# Nanobody mutations at the surface of the copper chaperone CopZ

The target was CopZ from Hydrotalea, a member of a family of small proteins that ferry copper within the cell. The modelled binding site lay mainly on its β-strands, with neighbouring loops and part of a helix at the rim.

Target sequence: MLTSFDTRVQNIKCSGCVNTIEKNIGAMPGVQHVSVSQATGMVSITGVGLNPKELKEKLAALGYPPEEENNLFKKLKTSIQCAFKQ

Starting nanobody, 121 residues: EVQLLESGGGEVQPGGSLRLSCAASGFTFSSYNMHWYRQAPGKQREWVSTINSDGSTNYASSVKGRFTISRDNAKNTLYLQMSSLRAEDTAVYYCAKPDSPELLRVSDLYWGQGTLVTVKP

This is the structural model for those sequences.
């Protein structure tokens, strides 16, 4: 059965950030589709057998932790990664 | 009660155009990301396009440049404008809604009844 998982991540400052999220999340087991809004930080994932813990951990590892966490360190990491990408 | 009612399907020749509509009721339409999926006979249902609550869009590579998703939150209606239709676009098209707008949780998708699009060879 198809399901969805939606989250808002920190403000995404470059198009390379969108591409990174879409490619890396899209490659995870069960993911059919990933949609990322650069303007709002909305990440919408649809698929079968989605695991919210794995999705959250993958987003955080990429530098885009969901906003609902206490995430000072993750916010700093995200800013650094985006600054290194053109 | 949530209702999604697709319309606008029909028969067209290759290269033709159709506009699909999905009338939504029973929920706060403007708060939800909305999707179009399609299912050809004997195949699995496949994602076509998404429009997020903020208006941002994304498309499957097979339809990018030919299909345009849109929404009218004042009319609670989701649209899919299809152009340059091909035989492989023949399918039942469904609009889909997550069962909750809440973030950081997995939601089931709610489906409409579908509308048939047939592209004649």
């Amino acid at each position: 059965m198809l399901t969805s998982f939606d989250t808002r991540v920190q403000n995404i400052k470059c198009s390379g950030c969108v591409n990174t999220i879409e490619k890396n999340i899209g490659a995870m087991p069960g993911v059919q589709h990933v949609s990322v809004s650069q303007a709002t930080g909305m990440v919408s994932i649809t698929g079968v057998g989605l695991n919210p813990k794995e999705l959250k951990e993958k987003l955080a590892a990429l530098g885009y932790p969901p906003e609902e966490e206490n995430n000072l360190f993750k916010k700093l990491k995200t800013s650094i990664q985006c600054a290194f990408k053109q | 009660e949530v209702q999604l009612l697709e319309s606008g399907g029909g028969e067209v020749q290759p290269g033709g155009s159709l506009r699909l509509s999905c009338a939504a009721s029973g929920f706060t339409f403007s708060s939800y990301n909305m999707h179009w999926y399609r299912q050809a006979p004997g195949k699995q249902r496949e994602w076509v396009s998404t429009i997020n609550s903020d208006g941002s869009t994304n498309y499957a590579s097979s339809v990018k440049g030919r299909f345009t998703i849109s929404r009218d939150n004042a009319k609670n209606t989701l649209y899919l404008q299809m152009s340059s239709l091909r035989a492989e676009d023949t399918a039942v098209y469904y609009c889909a809604k997550p069962d909750s707008p809440e973030l950081l949780r997995v939601s089931d998708l709610y489906w409409g009844q579908g509308t048939l699009v047939t592209v004649k060879p």

None of these binders was made or tested, and all structures and binding effects were computed. Numbering is sequential along each chain and follows no antibody scheme. Every mutation was in the binder, and each step was built on the running best and compared with it.

1. The first step was L104M in CDR3. The starting design had no reliable placement on CopZ, so the leucine's contacts were unknown. Given L104M, the model expected essentially unaltered binding. The methionine variant could not be placed either, which left nothing structural to interpret, and the start remained the running best.

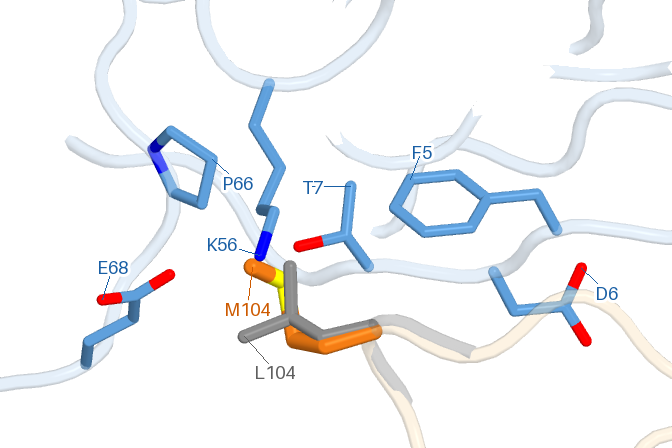
L104M near target F5, D6, T7, K56, P66 and E68, with the old side chain gray, the new one orange and target residues blue. Dashes in these pictures mark polar contacts in a single prediction; the text follows the consensus of the predictions, so the two can differ.

2. N33D in CDR1 was combined with E102K and V106H in CDR3, again with no known partners for the old residues. There was reason to expect weaker binding from this set. The variant also lacked a dependable binding geometry, so contacts could not explain the decline. The mutations were dropped.

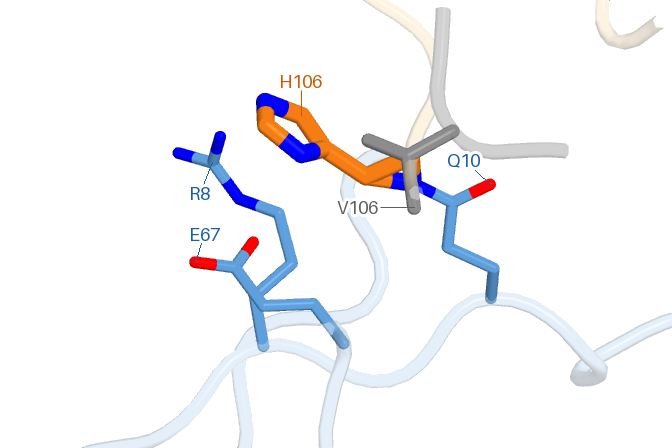
V106H near target R8, Q10 and E67, with the old binder superposed on the new pose.

3. N52F replaced a small polar CDR2 residue, whose contacts were likewise undefined, with an aromatic one. In the prediction, this seemed to help binding greatly. The nanobody now took up a definite position, with F52 lying against target S35, S37, M42, V43 and S44. Short serines and a methionine on a sheet can make a shallow bed for a broad nonpolar ring, and filling it probably anchored the loop. N52F was carried forward.

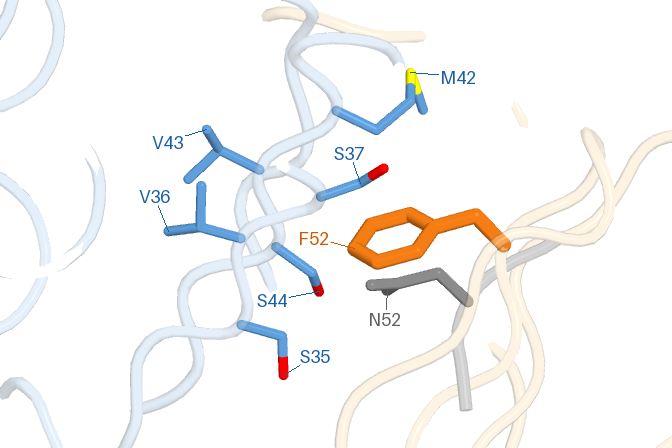
N52F with target S35, V36, S37, M42, V43 and S44.

4. S56K and L109S came next. Binder S56 had hydrogen-bonded to target S37, while binder L109 had rested against target L2 and T3 and made a main-chain hydrogen bond with L2. Within the binder, these changes sharply decreased predicted affinity. The complex could no longer be modelled with confidence. Losing a short polar contact in CDR2, a hydrophobic one in CDR3, or both could have been responsible. Neither mutation was kept.

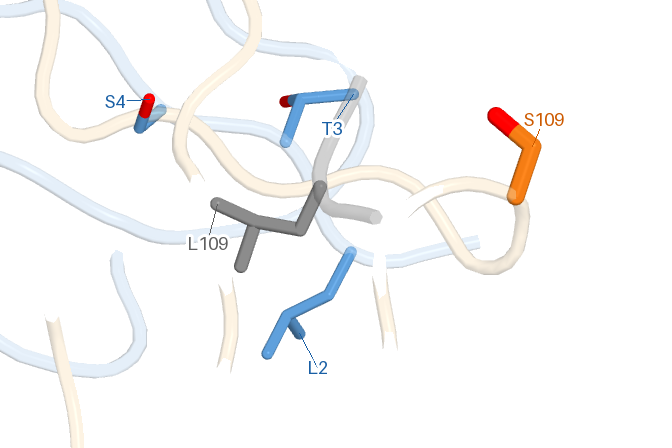
L109S beside target L2, T3 and S4, with the variant superposed on the earlier design's pose.

5. S107V altered a CDR3 residue whose backbone was hydrogen-bonded to that of target S4. For this variant, computed affinity stayed about level with the running best. Valine made the same bond, and binder L109 shifted its contact from target T3 to S4. A main-chain interaction can survive a change of side chain, which probably explained the tolerance. The running best kept its serine.

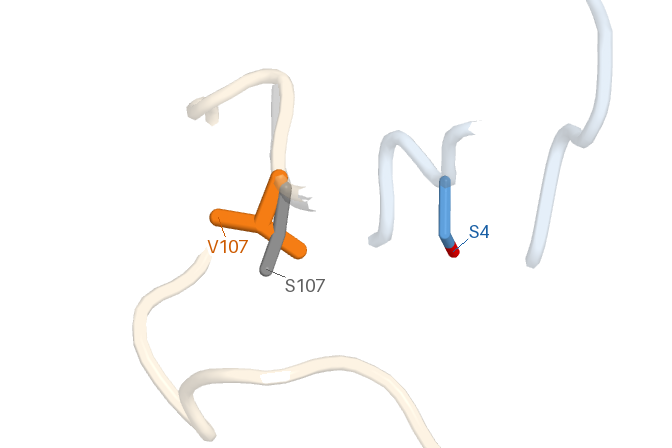
S107V beside target S4.

6. F52V put a small branched side chain in place of the ring that covered target S35, S37, M42, V43 and S44. This CDR2 mutation greatly weakened modelled binding. Valine reached only M42, and binder N58 lost its hydrogen bond to the backbone of target V36. Hydrophobicity alone was apparently insufficient without the reach to span the patch. F52 stayed.

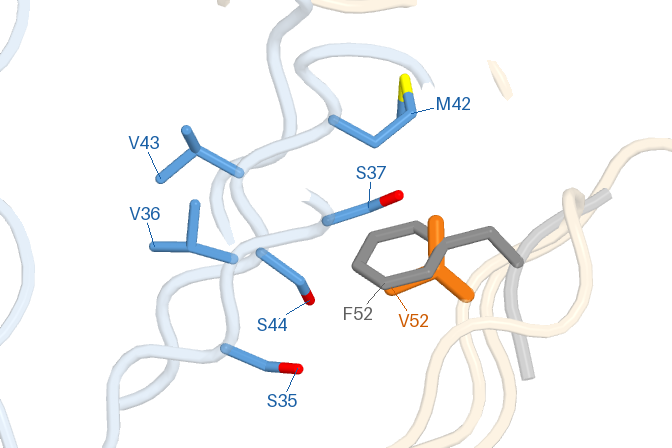
F52V with target S35, V36, S37, M42, V43 and S44.

7. N33I, N58T and S107H changed all three CDRs. Binder N33 had hydrogen-bonded to target D6, N58 to the backbone of target V36, and S107 to the backbone of target S4. Given these mutations, the model expected improved binding. I33 now leaned on target D6, T58 touched and hydrogen-bonded to target S35, and H107 preserved the main-chain bond. Elsewhere, binder D54 gained a hydrogen bond to target S37 and binder L103 met target M42, although F52 lost target V43 and binder E102 approached the like-charged target E69. A better fit of CDR2 along its strand may have outweighed those costs, but no single mutation could be credited. All three were carried forward.

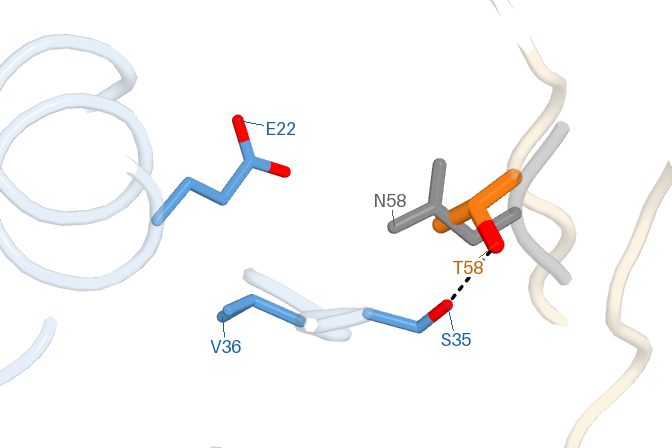
N58T with target E22, S35 and V36.

8. P98R and H107V were paired in CDR3. The proline had only grazed target S4 and D6, and the histidine had held the main-chain bond to S4. There was reason to expect that the pair made binding stronger. R98 lay along target S4 and D6, hydrogen-bonding to the backbone of the first and forming a salt bridge with the second. V107 kept the main-chain bond, while binder I33 and F52 eased away from target D6 and S44, respectively. Arginine's pairing with the aspartate was the likelier source of the gain, although it was never tried alone. Both mutations joined the running best.

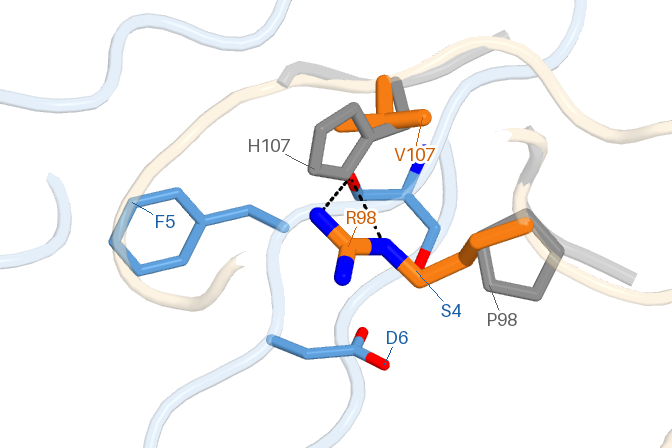
P98R and H107V with target S4, F5 and D6.

9. R105L removed a charge from a CDR3 position that only skimmed target S4, F5 and D6. The change seemed neutral for predicted binding. Leucine was just as loosely associated with those residues, suggesting that neither side chain contributed much to the interface. R105 was retained.

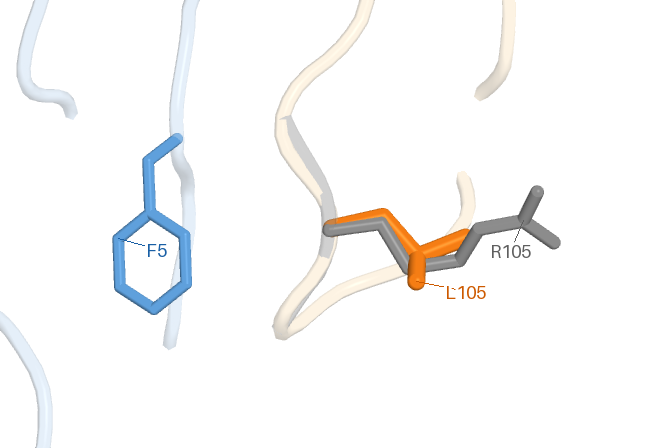
R105L beside target F5.

10. F52L and D54N were made together in CDR2. The ring had covered target S35, V36, S37 and M42, and the aspartate had hydrogen-bonded to target S37 and T40. The double change decreased the binder's predicted affinity by a wide margin. L52 reached only S37 and M42, and N54 still touched T40 but made neither hydrogen bond. Binder T50 and S56 also lost their hold on target S35 and S37. New hydrogen bonds from binder Y37, T58 and R98 did not compensate. CDR2 seemed to have loosened as a unit, with each mutation's share unresolved, and both were discarded.

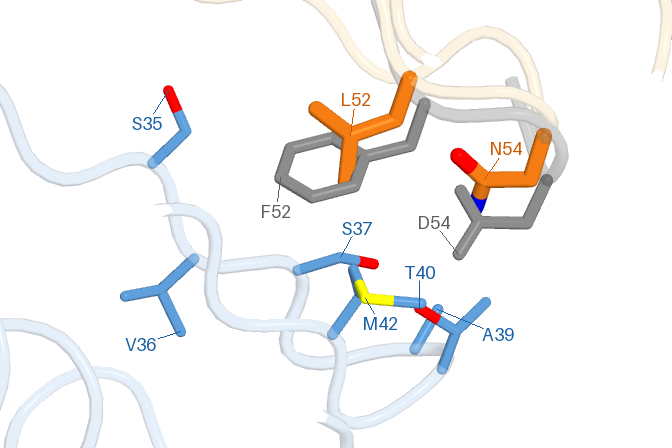
F52L and D54N with target S35, V36, S37, A39, T40 and M42.

11. S56Y enlarged a serine that had sat against target S37 and hydrogen-bonded to it. For the tyrosine variant, modelled affinity fell relative to the running best. The ring made contact with target V36 and S37, but the hydrogen bond was gone. A short hydroxyl group at the right distance was probably worth more here than added surface, and S56 stayed.

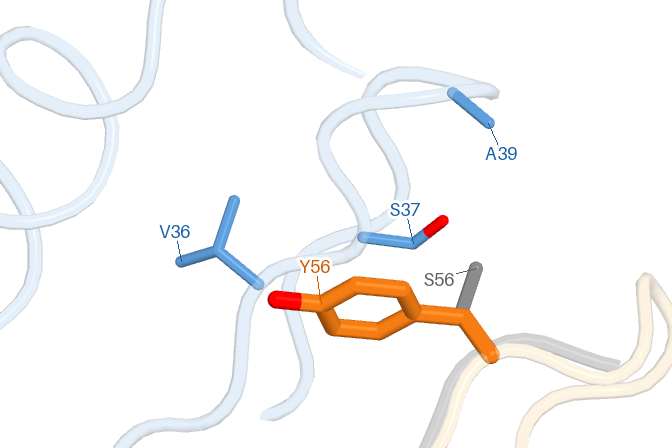
S56Y with target V36, S37 and A39.

12. V106D, V107L and L109I altered the stretch of CDR3 beside the target's first strand. Binder V106 had nestled among target T3, F5, L50 and P52, V107 had paired with the backbone of target S4, and L109 had lain over target L2, T3 and S4. Together, these mutations severely weakened predicted binding. No trustworthy placement remained. Putting a carboxylate into the largely hydrophobic pocket around V106 was the most plausible cause, though the two conservative changes could have contributed. None was kept.

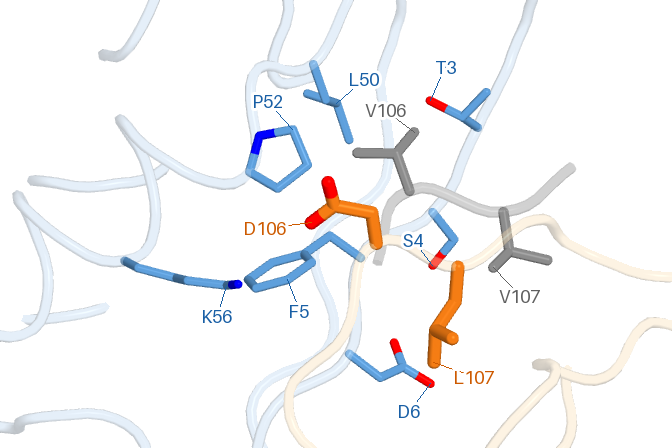
V106D and V107L with target T3, S4, F5, D6, L50, P52 and K56.

13. T58L was combined with R105N and D108T. Binder T58 had hydrogen-bonded to target S35, whereas R105 only brushed target S4 to D6, and D108 target L2 and T3. Given this trio, the model expected much diminished binding. L58 touched target S35 and V36 without the hydrogen bond, N105 stayed peripheral, and T108 reached target M1. Binder D54 lost its bond to target T40, and binder S56 and L109 lost packing against target S37 and L2, respectively. Both loops seemed disturbed, so the missing threonine hydroxyl was only one candidate cause. The running best was unchanged.

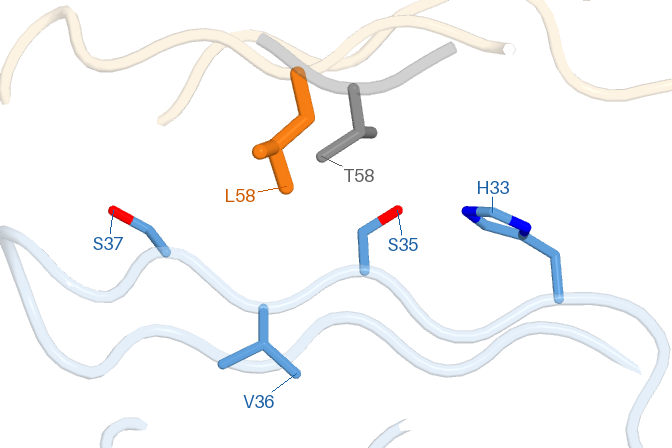
T58L with target H33, S35, V36 and S37.

14. F52Y and L104Y introduced two tyrosines. Binder F52 had covered target S35 to S37 and M42, while L104 had contacted target K56, P66 and E68 and paired with the backbone of target D6. There was reason to expect far weaker binding. Y52 kept the ring's contacts and added hydrogen bonds to target S35 and V36. Y104 kept the backbone pairing but turned to target T7 and bonded to the backbone of target E67. Meanwhile, binder D54 lost its bond to target T40, and binder S56 and L103 lost packing against target S37 and T7. Accommodating the tyrosines may have displaced their neighbours, though neither could be blamed alone. Both were dropped.

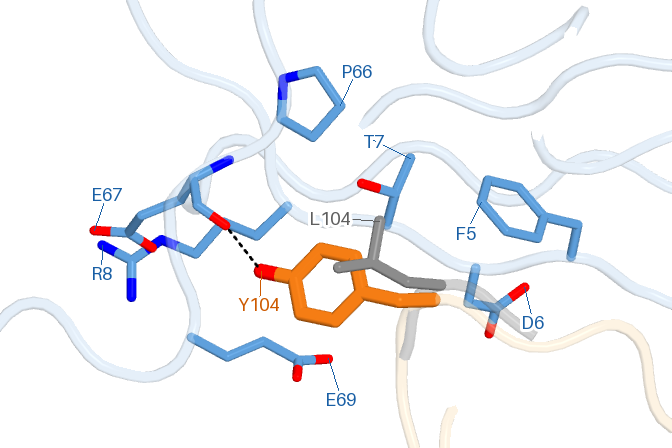
L104Y with target F5, D6, T7, R8, P66, E67 and E69.

15. D108E lengthened an acidic side chain that had made only glancing contact with target L2 and T3. By the model's estimate, it seemed to make little difference to binding. Glutamate remained at the same fringe of the interface, where an extra methylene presumably had little to engage. D108 stayed.

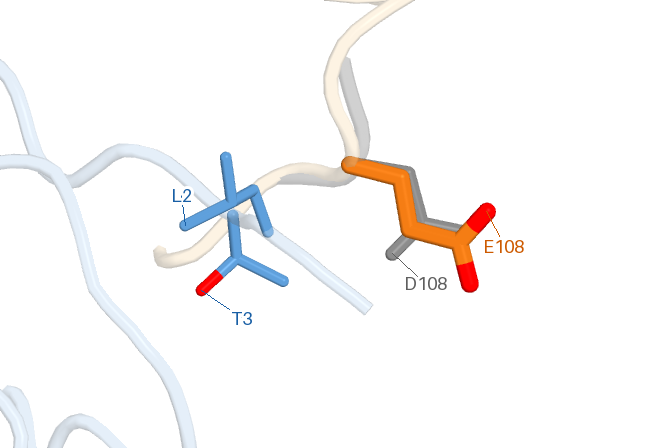
D108E beside target L2 and T3.

16. F52T, R105G and D108Q replaced the ring over target S35 to S37 and M42, along with two residues that lightly skirted the target's N-terminal segment. These changes greatly decreased the binder's computed affinity. T52 touched only target S37, G105 remained marginal, and Q108 met target M1. Binder T50 lost contact with target S35, binder D54 lost its bond to target T40, and the framework contacts around target Q32 rearranged. Loss of the ring was the likeliest explanation, given F52V, although glycine could also have loosened CDR3. The set was not kept.

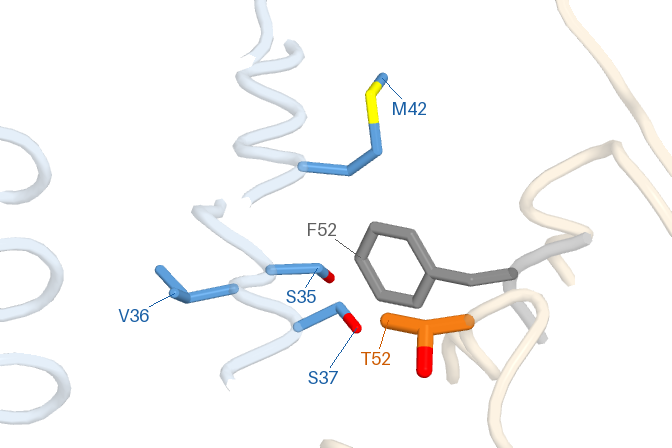
F52T with target S35, V36, S37 and M42.

17. L104N put an amide in place of the leucine that lay against target K56, P66 and E68 and paired with the backbone of target D6. For this variant, predicted affinity stayed roughly level with the running best. N104 preserved the backbone bond and traded the leucine's packing for a hydrogen bond to target T7. The exchange appeared to be about even, and L104 was retained.

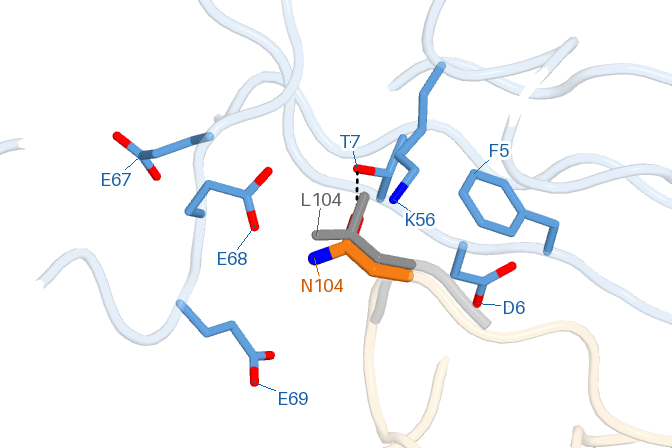
L104N with target F5, D6, T7, K56, E67, E68 and E69.

18. I33D, F52N and L104G were made together. Binder I33 had been just within reach of target D6, M42 and S44, F52 had covered target S35 to S37 and M42, and L104 had contacted target K56, P66 and E68. This three-loop change greatly weakened modelled binding. D33 sat near the like charge of target D6, and N52 found no consistent partner. G104 kept the main-chain bond to D6 and added backbone bonds to target K56 and E68. Binder D54 lost both its hydrogen bonds, and binder T50 left target S35. Reversing N52F was probably costly in itself, and charge repulsion may have added to the loss. The mutations were discarded.

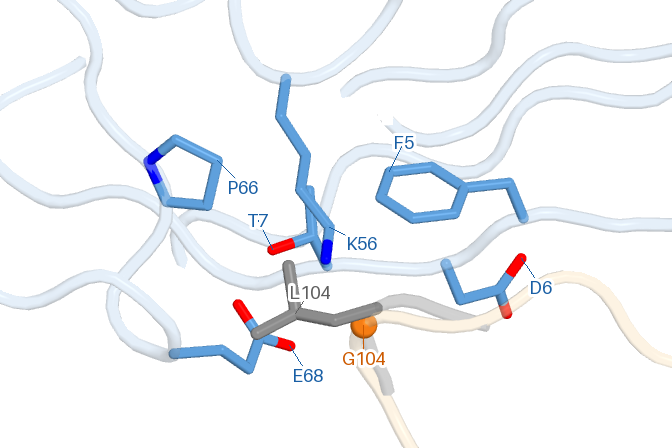
L104G with target F5, D6, T7, K56, P66 and E68.

The best design overall was the one from step 8. It differed from the start by N33I, N52F, N58T, P98R and S107V, was predicted to bind far better, and had a confidently modelled interface.

Final sequence: EVQLLESGGGEVQPGGSLRLSCAASGFTFSSYIMHWYRQAPGKQREWVSTIFSDGSTTYASSVKGRFTISRDNAKNTLYLQMSSLRAEDTAVYYCAKRDSPELLRVVDLYWGQGTLVTVKP

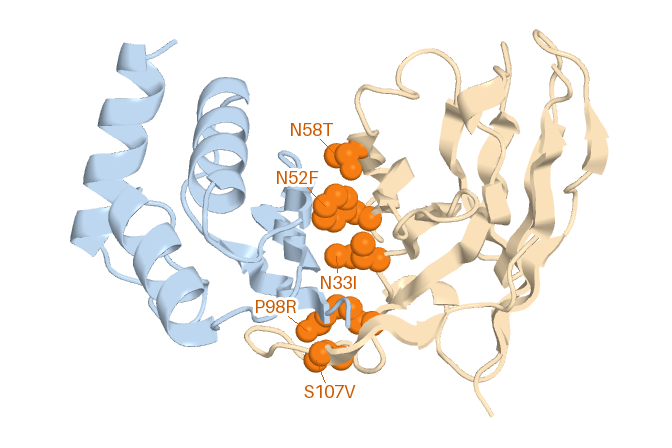
The whole final complex, with the target pale blue, the binder pale orange and the side chains that differ from the start as orange spheres.

Taken together, the predictions favored a binder that held CopZ with both CDR2 and CDR3. In CDR2, the clearest preference was for phenylalanine at position 52, spread over target S35 to S37 and M42. Valine and asparagine were far poorer there, and leucine, threonine and tyrosine appeared only in combinations that fared badly. Around the ring, the favored side chains were short and polar, with binder D54, S56 and T58 hydrogen-bonding to target S35, S37 and T40.

In CDR3, the predictions favored backbone pairing of positions 104 and 107 with target D6 and S4, together with an arginine at 98 to meet the charge of D6. Hydrophobic residues at binder positions 103, 106 and 109 supplied the packing, supported by framework Y37, W47 and W111 against target L2 and H33. Positions 104, 105, 107 and 108 each tolerated a single substitution. The changes to avoid were shrinking the ring at 52 and putting bulk at 56. On the weaker evidence of combined mutations, so were placing an acid at 33 or 106, giving up the hydrogen bonds at 54 and 58, and making 109 small and polar.